# Fitting a nanobody to a DUF4279 protein

An arginine on a loop of the DUF4279 domain-containing protein from Vallitalea reaches both the framework and the CDR3 loop of our starting nanobody. Elsewhere in the site, acidic residues on the target's strands face the nanobody's CDR2. All structures and binding effects here are predicted by computation, not measured in a laboratory.

Target sequence: MSTTVNAEFIIDGADFKPNIITNKLNIQPTEQYEKGDKVHNRNITRNSTCWTYSLGEEESIDINEQISKLIYILNDRNSILKWLNNKYNIDYLILVTIKVEDDIRPVMSIKAPVIKFLYDVGAELDIDMYDYS

Starting nanobody: QVQLQESGGGLVQPGGSLRLSCAASGSIFGLRYMGWYRQDPGKGRELVALILRGRMNEYAGSVKGRFTISRDNAKNTVYLEMSSLKPEDTAVYYCNADDEDGDSEDDGFWGQGTQVTVSS

Structure prediction before any mutation:
């Protein structure tokens, strides 16, 4: 097993239609759900609507590789993302999930182009690291 | 073998606060869904709080604004911070971890539970 990194772009809001995001961005999500959907086999429903595009787990020693791939996929969409945020009152998150194997931790410096993207669209960056060593 | 272990329950007065902890084995920690359920004697378990990837959390309506779920990945531990506790919060609280694919016969992994009693 090698250390893996998964970078995801997540759109969350109280009550929007995920298909609006798909159509405006011209990007198919890897996962979506709407407010009111059941959570698995549990007697509870989602309190919010979510649209997610995930790169999937990749072997990596530098999280910037995954974040940069994600931002490249979102290239040319900053204006649309800002418009969607204002129109639908939705929030943006880049989530980086790291599963550490054999004490090999990736580089986690955040490069200036990433910081600019986050600021321009009002996205947050969150890093989840799990140590399986 | 025990894979999830709750702690931090106890007796508290209405309006008080408690912090529950759930220590998980490394292979269980980081499953897609981790959460807290509670159960009155003779009744089914009800979801209290669910932690998704990152800071994306879901709460039962009855606890939203009063309870906060969080995790500490360095300690493989999930927490439930409970404030403004009410008598109706009295229950056994269980930690759960599940991969959630909808086709499993199992409900994932459960701890043994910790008692929370809110009484004047």
């Amino acid at each position: 097993m090698s250390t893996t990194v998964n970078a995801e772009f997540i759109i969350d809001g109280a009550d929007f239609k995920p298909n609006i995001i798909t159509n405006k961005l011209n990007i198919q999500p890897t996962e979506q759900y709407e407010k009111g959907d059941k959570v698995h086999n549990r007697n509870i429903t989602r309190n919010s609507t979510c649209w997610t595009y995930s790169l999937g787990e990749e072997e990596s020693i530098d999280i910037n590789e995954q974040i940069s791939k994600l931002i490249y996929i979102l290239n040319d969409r900053n204006s649309i993302l800002k418009w969607l945020n204002n129109k639908y009152n939705i929030d943006y998150l880049i989530l980086v999930t790291i599963k550490v194997e054999d004490d090999i931790r990736p580089v986690m410096s955040i490069k200036a182009p990433v910081i600019k993207f986050l600021y321009d669209v009002g996205a947050e960056l969150d890093i989840d690291m799990y140590d399986y060593s | 073998q025990v894979q999830l272990q709750e702690s931090g329950g106890g007796l508290v007065q209405p309006g008080g606060s408690l912090r529950l902890s759930c220590a998980a084995s490394g292979s269980i920690f980081g499953l897609r869904y981790m959460g807290w359920y509670r159960q009155d004697p003779g009744k089914g378990r009800e979801l209290v709080a669910l932690i998704l990837r990152g800071r994306m959390n879901e709460y039962a309506g009855s606890v939203k604004g009063r309870f906060t779920i969080s995790r500490d990945n360095a300690k493989n531990t999930v927490y439930l911070e409970m404030s403004s506790l009410k008598p109706e919060d009295t229950a056994v609280y269980y930690c759960n971890a599940d991969d959630e694919d909808g086709d499993s016969e199992d409900d994932g992994f459960w701890g043994q539970g910790t008692q929370v009693t809110v009484s004047s």

Numbering runs sequentially along each chain, without an antibody scheme. Every change is made in the binder, and each variant is built from and compared with the best design so far, called the reference.

## 1. G30L and L52V

Q: Binder Gly30 grazes target Tyr130 and Tyr132, while binder Leu52 brushes target Tyr33 and Arg46. What do G30L and L52V do together?

A: Predicted affinity is lower, and the variant has no reliable pose. Such light contacts explain little, and either change could be responsible.

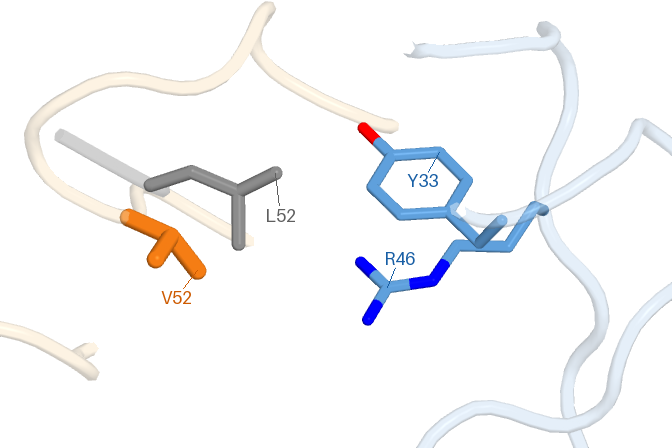
L52V is overlaid on the earlier pose near target Tyr33 and Arg46, with the old side chain gray, the new one orange and target residues blue. Only one of the repeated predictions is pictured each time, with dashes for its possible hydrogen bonds; the text counts only contacts that most of the models share.

## 2. R53G

Q: In CDR2, Arg53 lies against target Glu8 and Leu95 and forms salt bridges with target Glu8 and Glu31. What happens when R53G removes its side chain?

A: The variant has lower predicted affinity and cannot be placed with confidence. Glycine probably leaves this acidic patch without its charge partner and packing.

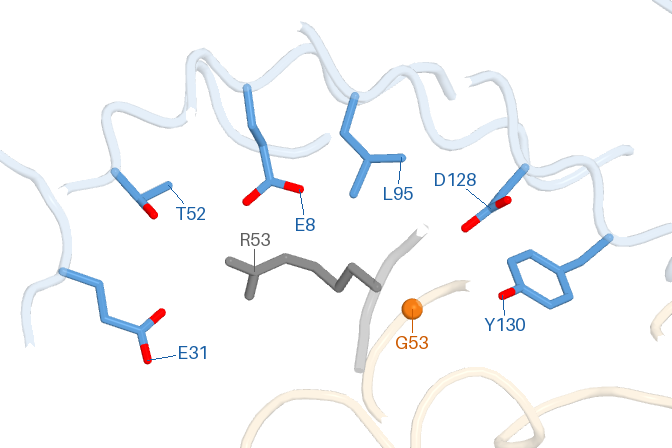
R53G is shown with target Glu8, Glu31 and Leu95.

## 3. D103R

Q: Asp103 in CDR3 has no lasting contact with the target. Does reversing its charge with D103R matter?

A: Yes, predicted affinity is lower. No dependable pose emerges, and the contacts offer no explanation.

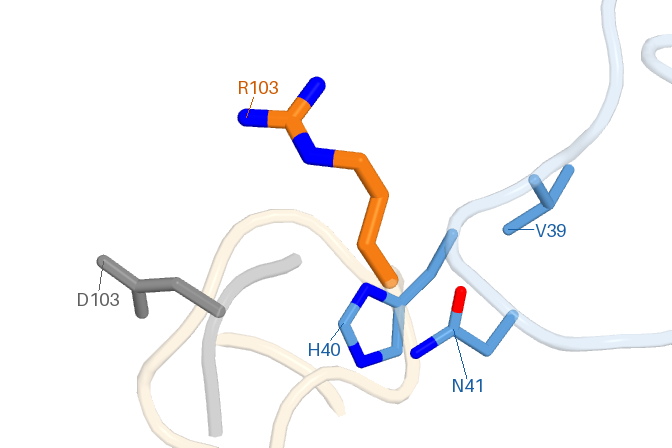
D103R is overlaid on the earlier pose beside target Val39, His40 and Asn41.

## 4. D98E

Q: Asp98 in CDR3 forms a salt bridge with Arg42, the target's loop arginine. How does D98E, a longer acid, compare?

A: It gives lower predicted affinity and an uncertain pose. The charge is unchanged, so glutamate's reach or flexibility may be the difficulty.

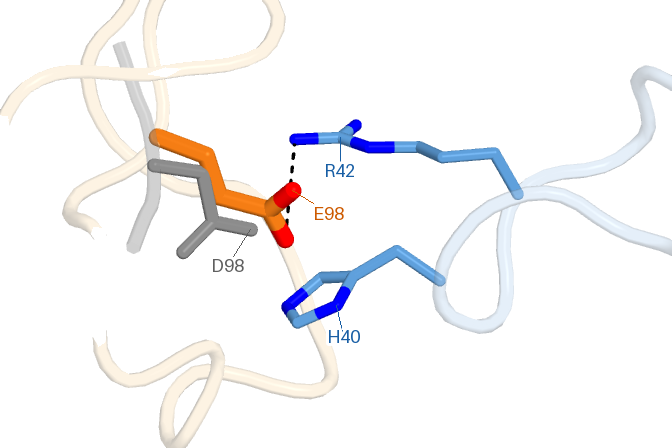
D98E appears with target His40 and Arg42.

## 5. R55Y

Q: Arg55 in CDR2 pairs with target Glu124 and Asp126, also meeting the latter through packing and a backbone hydrogen bond. What does R55Y do?

A: Predicted affinity is lower, with no convincing pose, and the starting design remains the reference. A neutral ring likely cannot replace a positive charge between these acids.

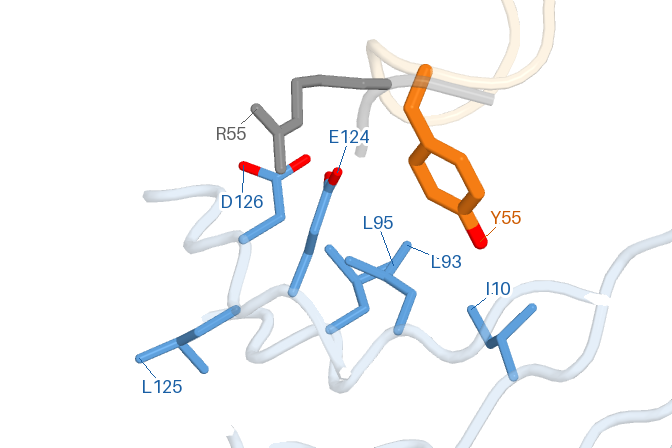
R55Y is drawn near target Leu93, Glu124 and Asp126.

## 6. Y33L and G102S

Q: Binder Tyr33 in CDR1 rests on target Val39, and the backbone of Gly102 in CDR3 hydrogen-bonds to target His40. What follows from Y33L with G102S?

A: Predicted affinity is higher, and this becomes the reference. Binder Leu33 meets target His40, and the backbone of binder Ser102 bonds to target Arg42. Binder Leu47 gains packing against target Arg42, as does binder Leu50 against target Val39 and Ile44.

In exchange, binder Phe29 loses its packing with target Tyr130, binder Arg32 its salt bridge to target Glu31, and binder Glu58 a hydrogen bond to target Asn47. A closer fit around the target loop may outweigh these losses, though neither change can be credited alone.

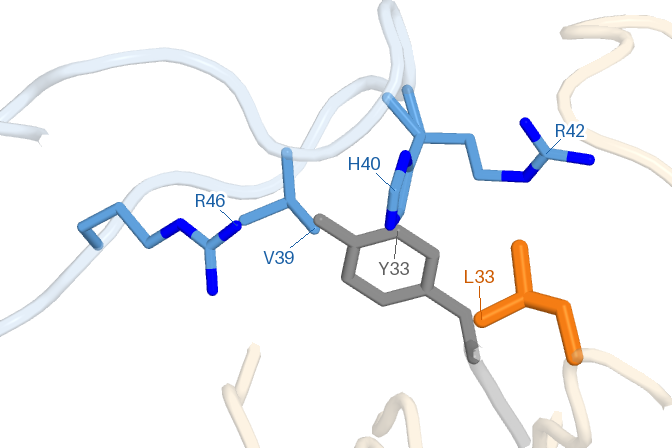
Y33L is shown with target Val39, His40 and Arg42.

## 7. L31Y and D98F

Q: Leu31 in CDR1 makes no consistent contact, while binder Asp98 pairs with target Arg42. What if L31Y and D98F make both aromatic?

A: Predicted affinity is about the same, so the reference stays. Binder Tyr31 lies against target Lys99, and binder Phe98 against target Arg42. The new packing may offset the lost salt bridge.

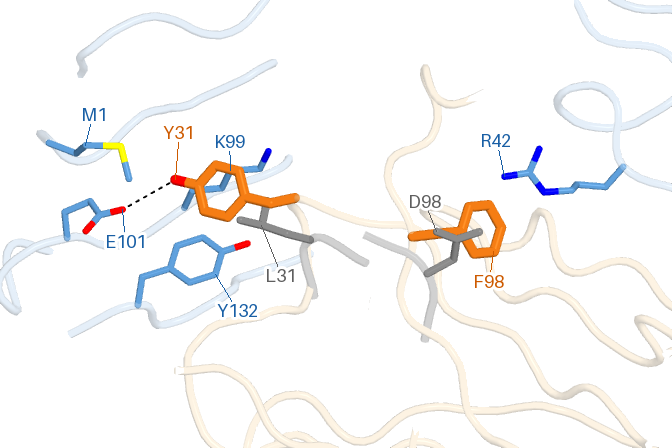
L31Y and D98F appear with target Arg42, Lys99 and Tyr132.

## 8. E100K

Q: Glu100 in CDR3 has no regular partner on the target. How does the charge reversal E100K fare?

A: Predicted affinity is far lower, and the pose is unresolved. No lost contact accounts for this, although repulsion from the target's basic residues is possible.

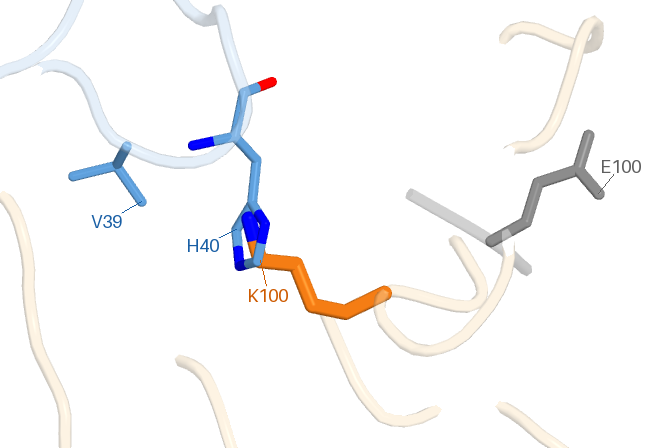
E100K is overlaid on the earlier pose near target Val39 and His40.

## 9. G30N and D101Y

Q: Gly30 in CDR1 skims target Tyr132, and Asp101 in CDR3 has no stable contact. What comes of G30N with D101Y?

A: The pair has much lower predicted affinity and no trustworthy pose. Both variants replacing Gly30 lose ground, so CDR1 may need glycine's backbone freedom, but neither isolates that change.

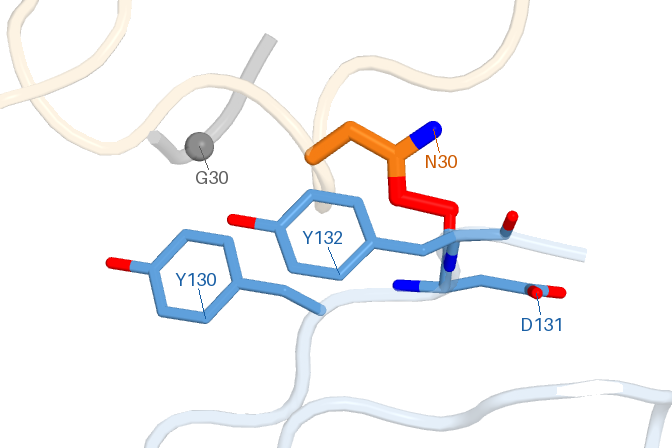
G30N is drawn with target Tyr130, Asp131 and Tyr132.

## 10. R53G

Q: In the current reference, binder Arg53 still engages target Glu8, Glu31 and Leu95. What does R53G do here?

A: This time predicted affinity is far lower, again without a reliable pose. The repeat suggests that this arginine anchors the binder on the target's strands.

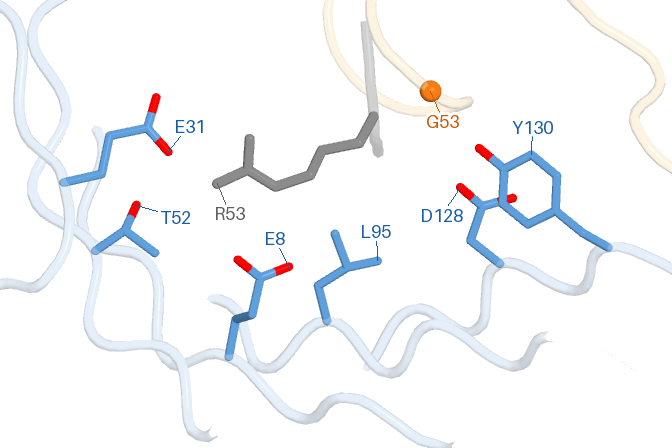
R53G appears among target Glu8, Glu31, Leu95 and Asp128.

## 11. D103R

Q: Binder Asp103 now lightly contacts target His40, Asn41 and Arg42. What does D103R do in this setting?

A: Here predicted affinity is higher, and the change joins the reference. Binder Arg103 and Leu52 both settle against target His40. The same change lowered predicted affinity in the starting design, so Y33L and G102S together may have positioned CDR3 to use the longer side chain.

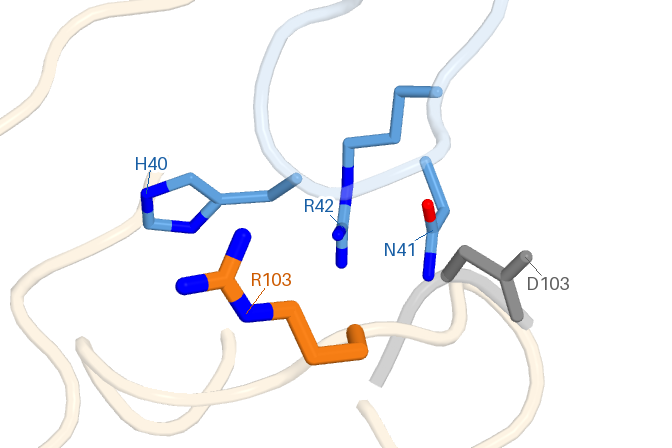
D103R is shown with target His40, Asn41 and Arg42, with the old binder overlaid on the new pose.

## 12. L50W and R55H

Q: In CDR2, Leu50 nestles against target Val39, Arg42 and Ile44, while binder Arg55 pairs with target Asp126. How do L50W and R55H fare?

A: Much lower predicted affinity results, with no clear pose. Tryptophan may crowd the loop, and mostly neutral histidine may forfeit the salt bridge, but their effects cannot be separated.

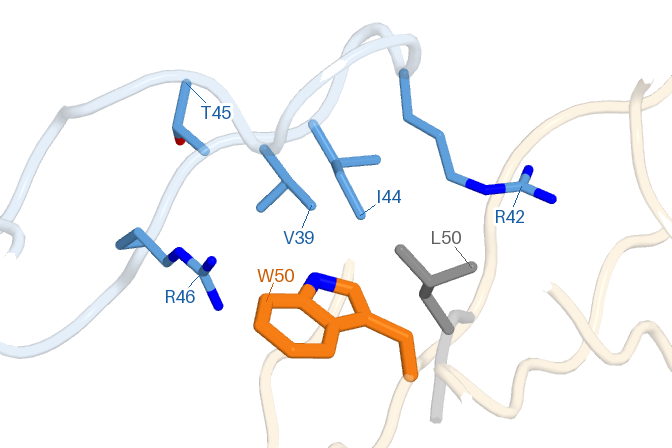
L50W is drawn beside target Val39, Arg42 and Ile44.

## 13. L33D and S102Y

Q: Binder Leu33 now just brushes target His40 and Arg42, and the backbone of binder Ser102 bonds to that arginine. What about L33D with S102Y?

A: Predicted affinity is far lower, and the binder's placement is uncertain. Partly burying an acid could be costly, as could fitting a bulky ring beside the loop.

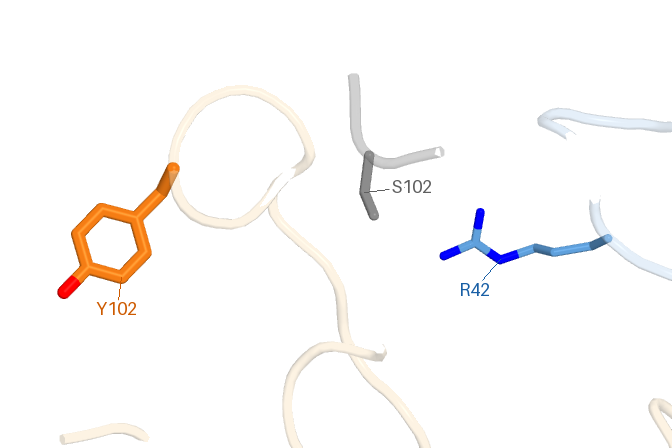
S102Y is overlaid on the earlier pose next to target Arg42.

## 14. F29R

Q: Phe29 in CDR1 leans on target Tyr132. What happens when F29R trades its ring for a positive charge?

A: The variant has higher predicted affinity and becomes the reference. Binder Arg29 lies against target Met1 and Tyr132, hydrogen-bonds to the latter's backbone and forms a salt bridge with target Glu101. Arginine seems to preserve packing while its tip reaches polar partners.

Elsewhere, binder Asn73 and Arg103 gain hydrogen bonds to target Tyr130 and His40, respectively, and binder Glu100 pairs with target Lys99.

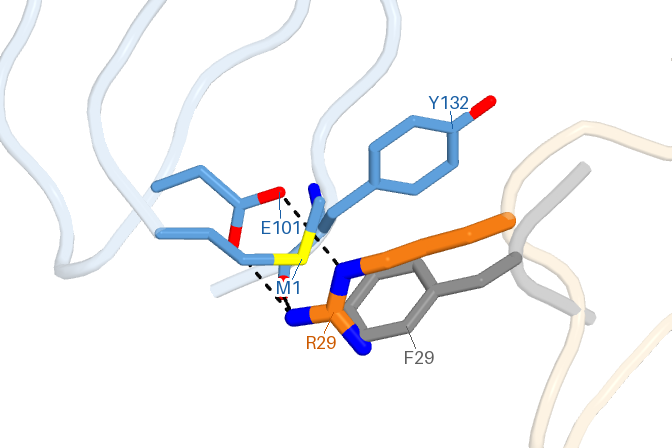
F29R appears with target Met1, Glu101 and Tyr132.

## 15. R32D

Q: Arg32 in CDR1 rests on target Tyr130, close to the like charge of target Lys99. What does reversing its charge with R32D do?

A: Predicted affinity is much lower. Binder Asp32 only grazes those residues. Although binder Glu100 gains a backbone hydrogen bond to target His40, binder Arg53 loses its hold on target Glu8 and Leu95. Arginine's packing at position 32 probably supports the wider interface enough to outweigh the repulsion.

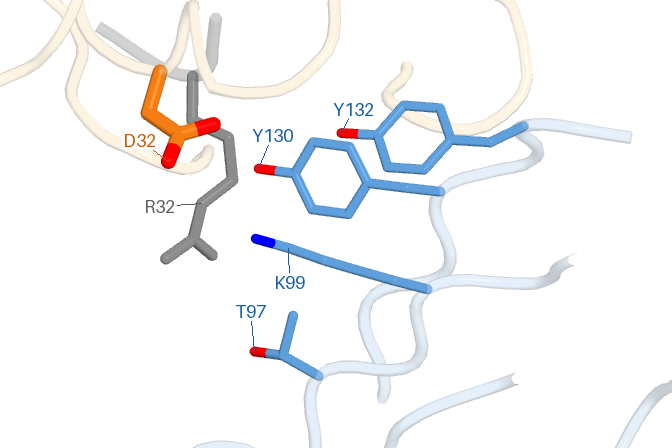
R32D is shown with target Thr97, Lys99 and Tyr130.

## 16. R55L and M56K

Q: Binder Arg55 bridges target Glu124 and Asp126, and its neighbor Met56 skims target Ile10, Tyr33, Arg46 and Cys50. How does R55L with M56K compare?

A: With both changes, predicted affinity is far lower and no pose is dependable. Losing the salt bridges is a plausible cause, consistent with R55Y, though the lysine may contribute.

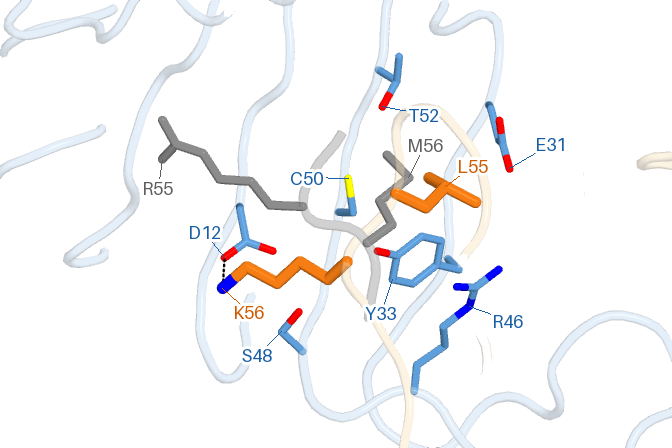
M56K and R55L are drawn with target Glu31, Tyr33, Arg46 and Cys50.

## 17. L50V

Q: Binder Leu50 contacts target Val39, Arg42 and Ile44. What does L50V, a smaller hydrophobic side chain, do?

A: It leaves predicted affinity far lower. Binder Val50 retains packing only with target Ile44, and binder Leu33 loses its packing with target His40. Binder Glu100 loses its salt bridge to target Lys99, along with a repulsive approach to target Glu57. Valine appears too short to support the loop.

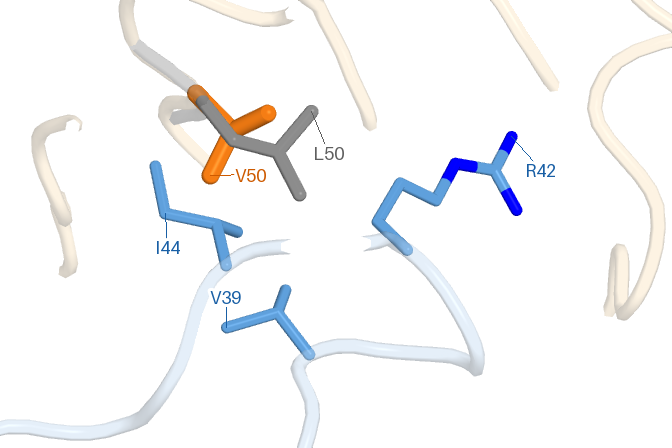
L50V appears with target Val39, Arg42 and Ile44.

## The resulting design

The best design is variant 14, which carries F29R, Y33L, G102S and D103R. Its predicted affinity is far higher than the starting nanobody's, and its interface is modelled with confidence.

Final nanobody: QVQLQESGGGLVQPGGSLRLSCAASGSIRGLRLMGWYRQDPGKGRELVALILRGRMNEYAGSVKGRFTISRDNAKNTVYLEMSSLKPEDTAVYYCNADDEDSRSEDDGFWGQGTQVTVSS

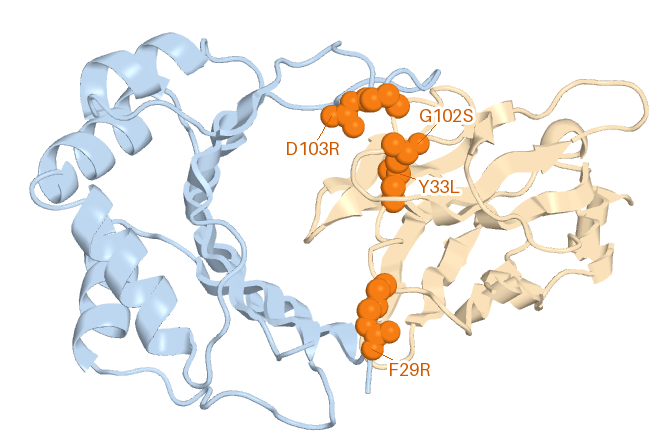
The final complex shows the target in pale blue and the binder in pale orange, with side chains that differ from the start as orange spheres.

## What this target wants

On the target's acidic strands, the predictions favor long, positive side chains: binder Arg53 for target Glu8 and Glu31, and binder Arg55 for target Glu124 and Asp126. Arginine also suits CDR1, where position 29 reaches target Glu101 and Tyr132 and position 32 covers target Tyr130.

Around target Arg42 and its loop, they favor medium-sized hydrophobic residues, with leucines at binder positions 33, 47, 50 and 52. The evidence is clearest for Leu50. CDR3 adds polar contacts through Asp98, Ser102 and Arg103, the last favored only once Y33L and G102S are present.

The predictions argue against removing the binder's arginines at 32, 53 or 55, shortening Leu50, extending Asp98 to glutamate or reversing the charge of Glu100. Replacing binder Gly30, placing an acid at 33 or adding large rings at 50 or 102 also looks risky, although those warnings rest only on paired changes.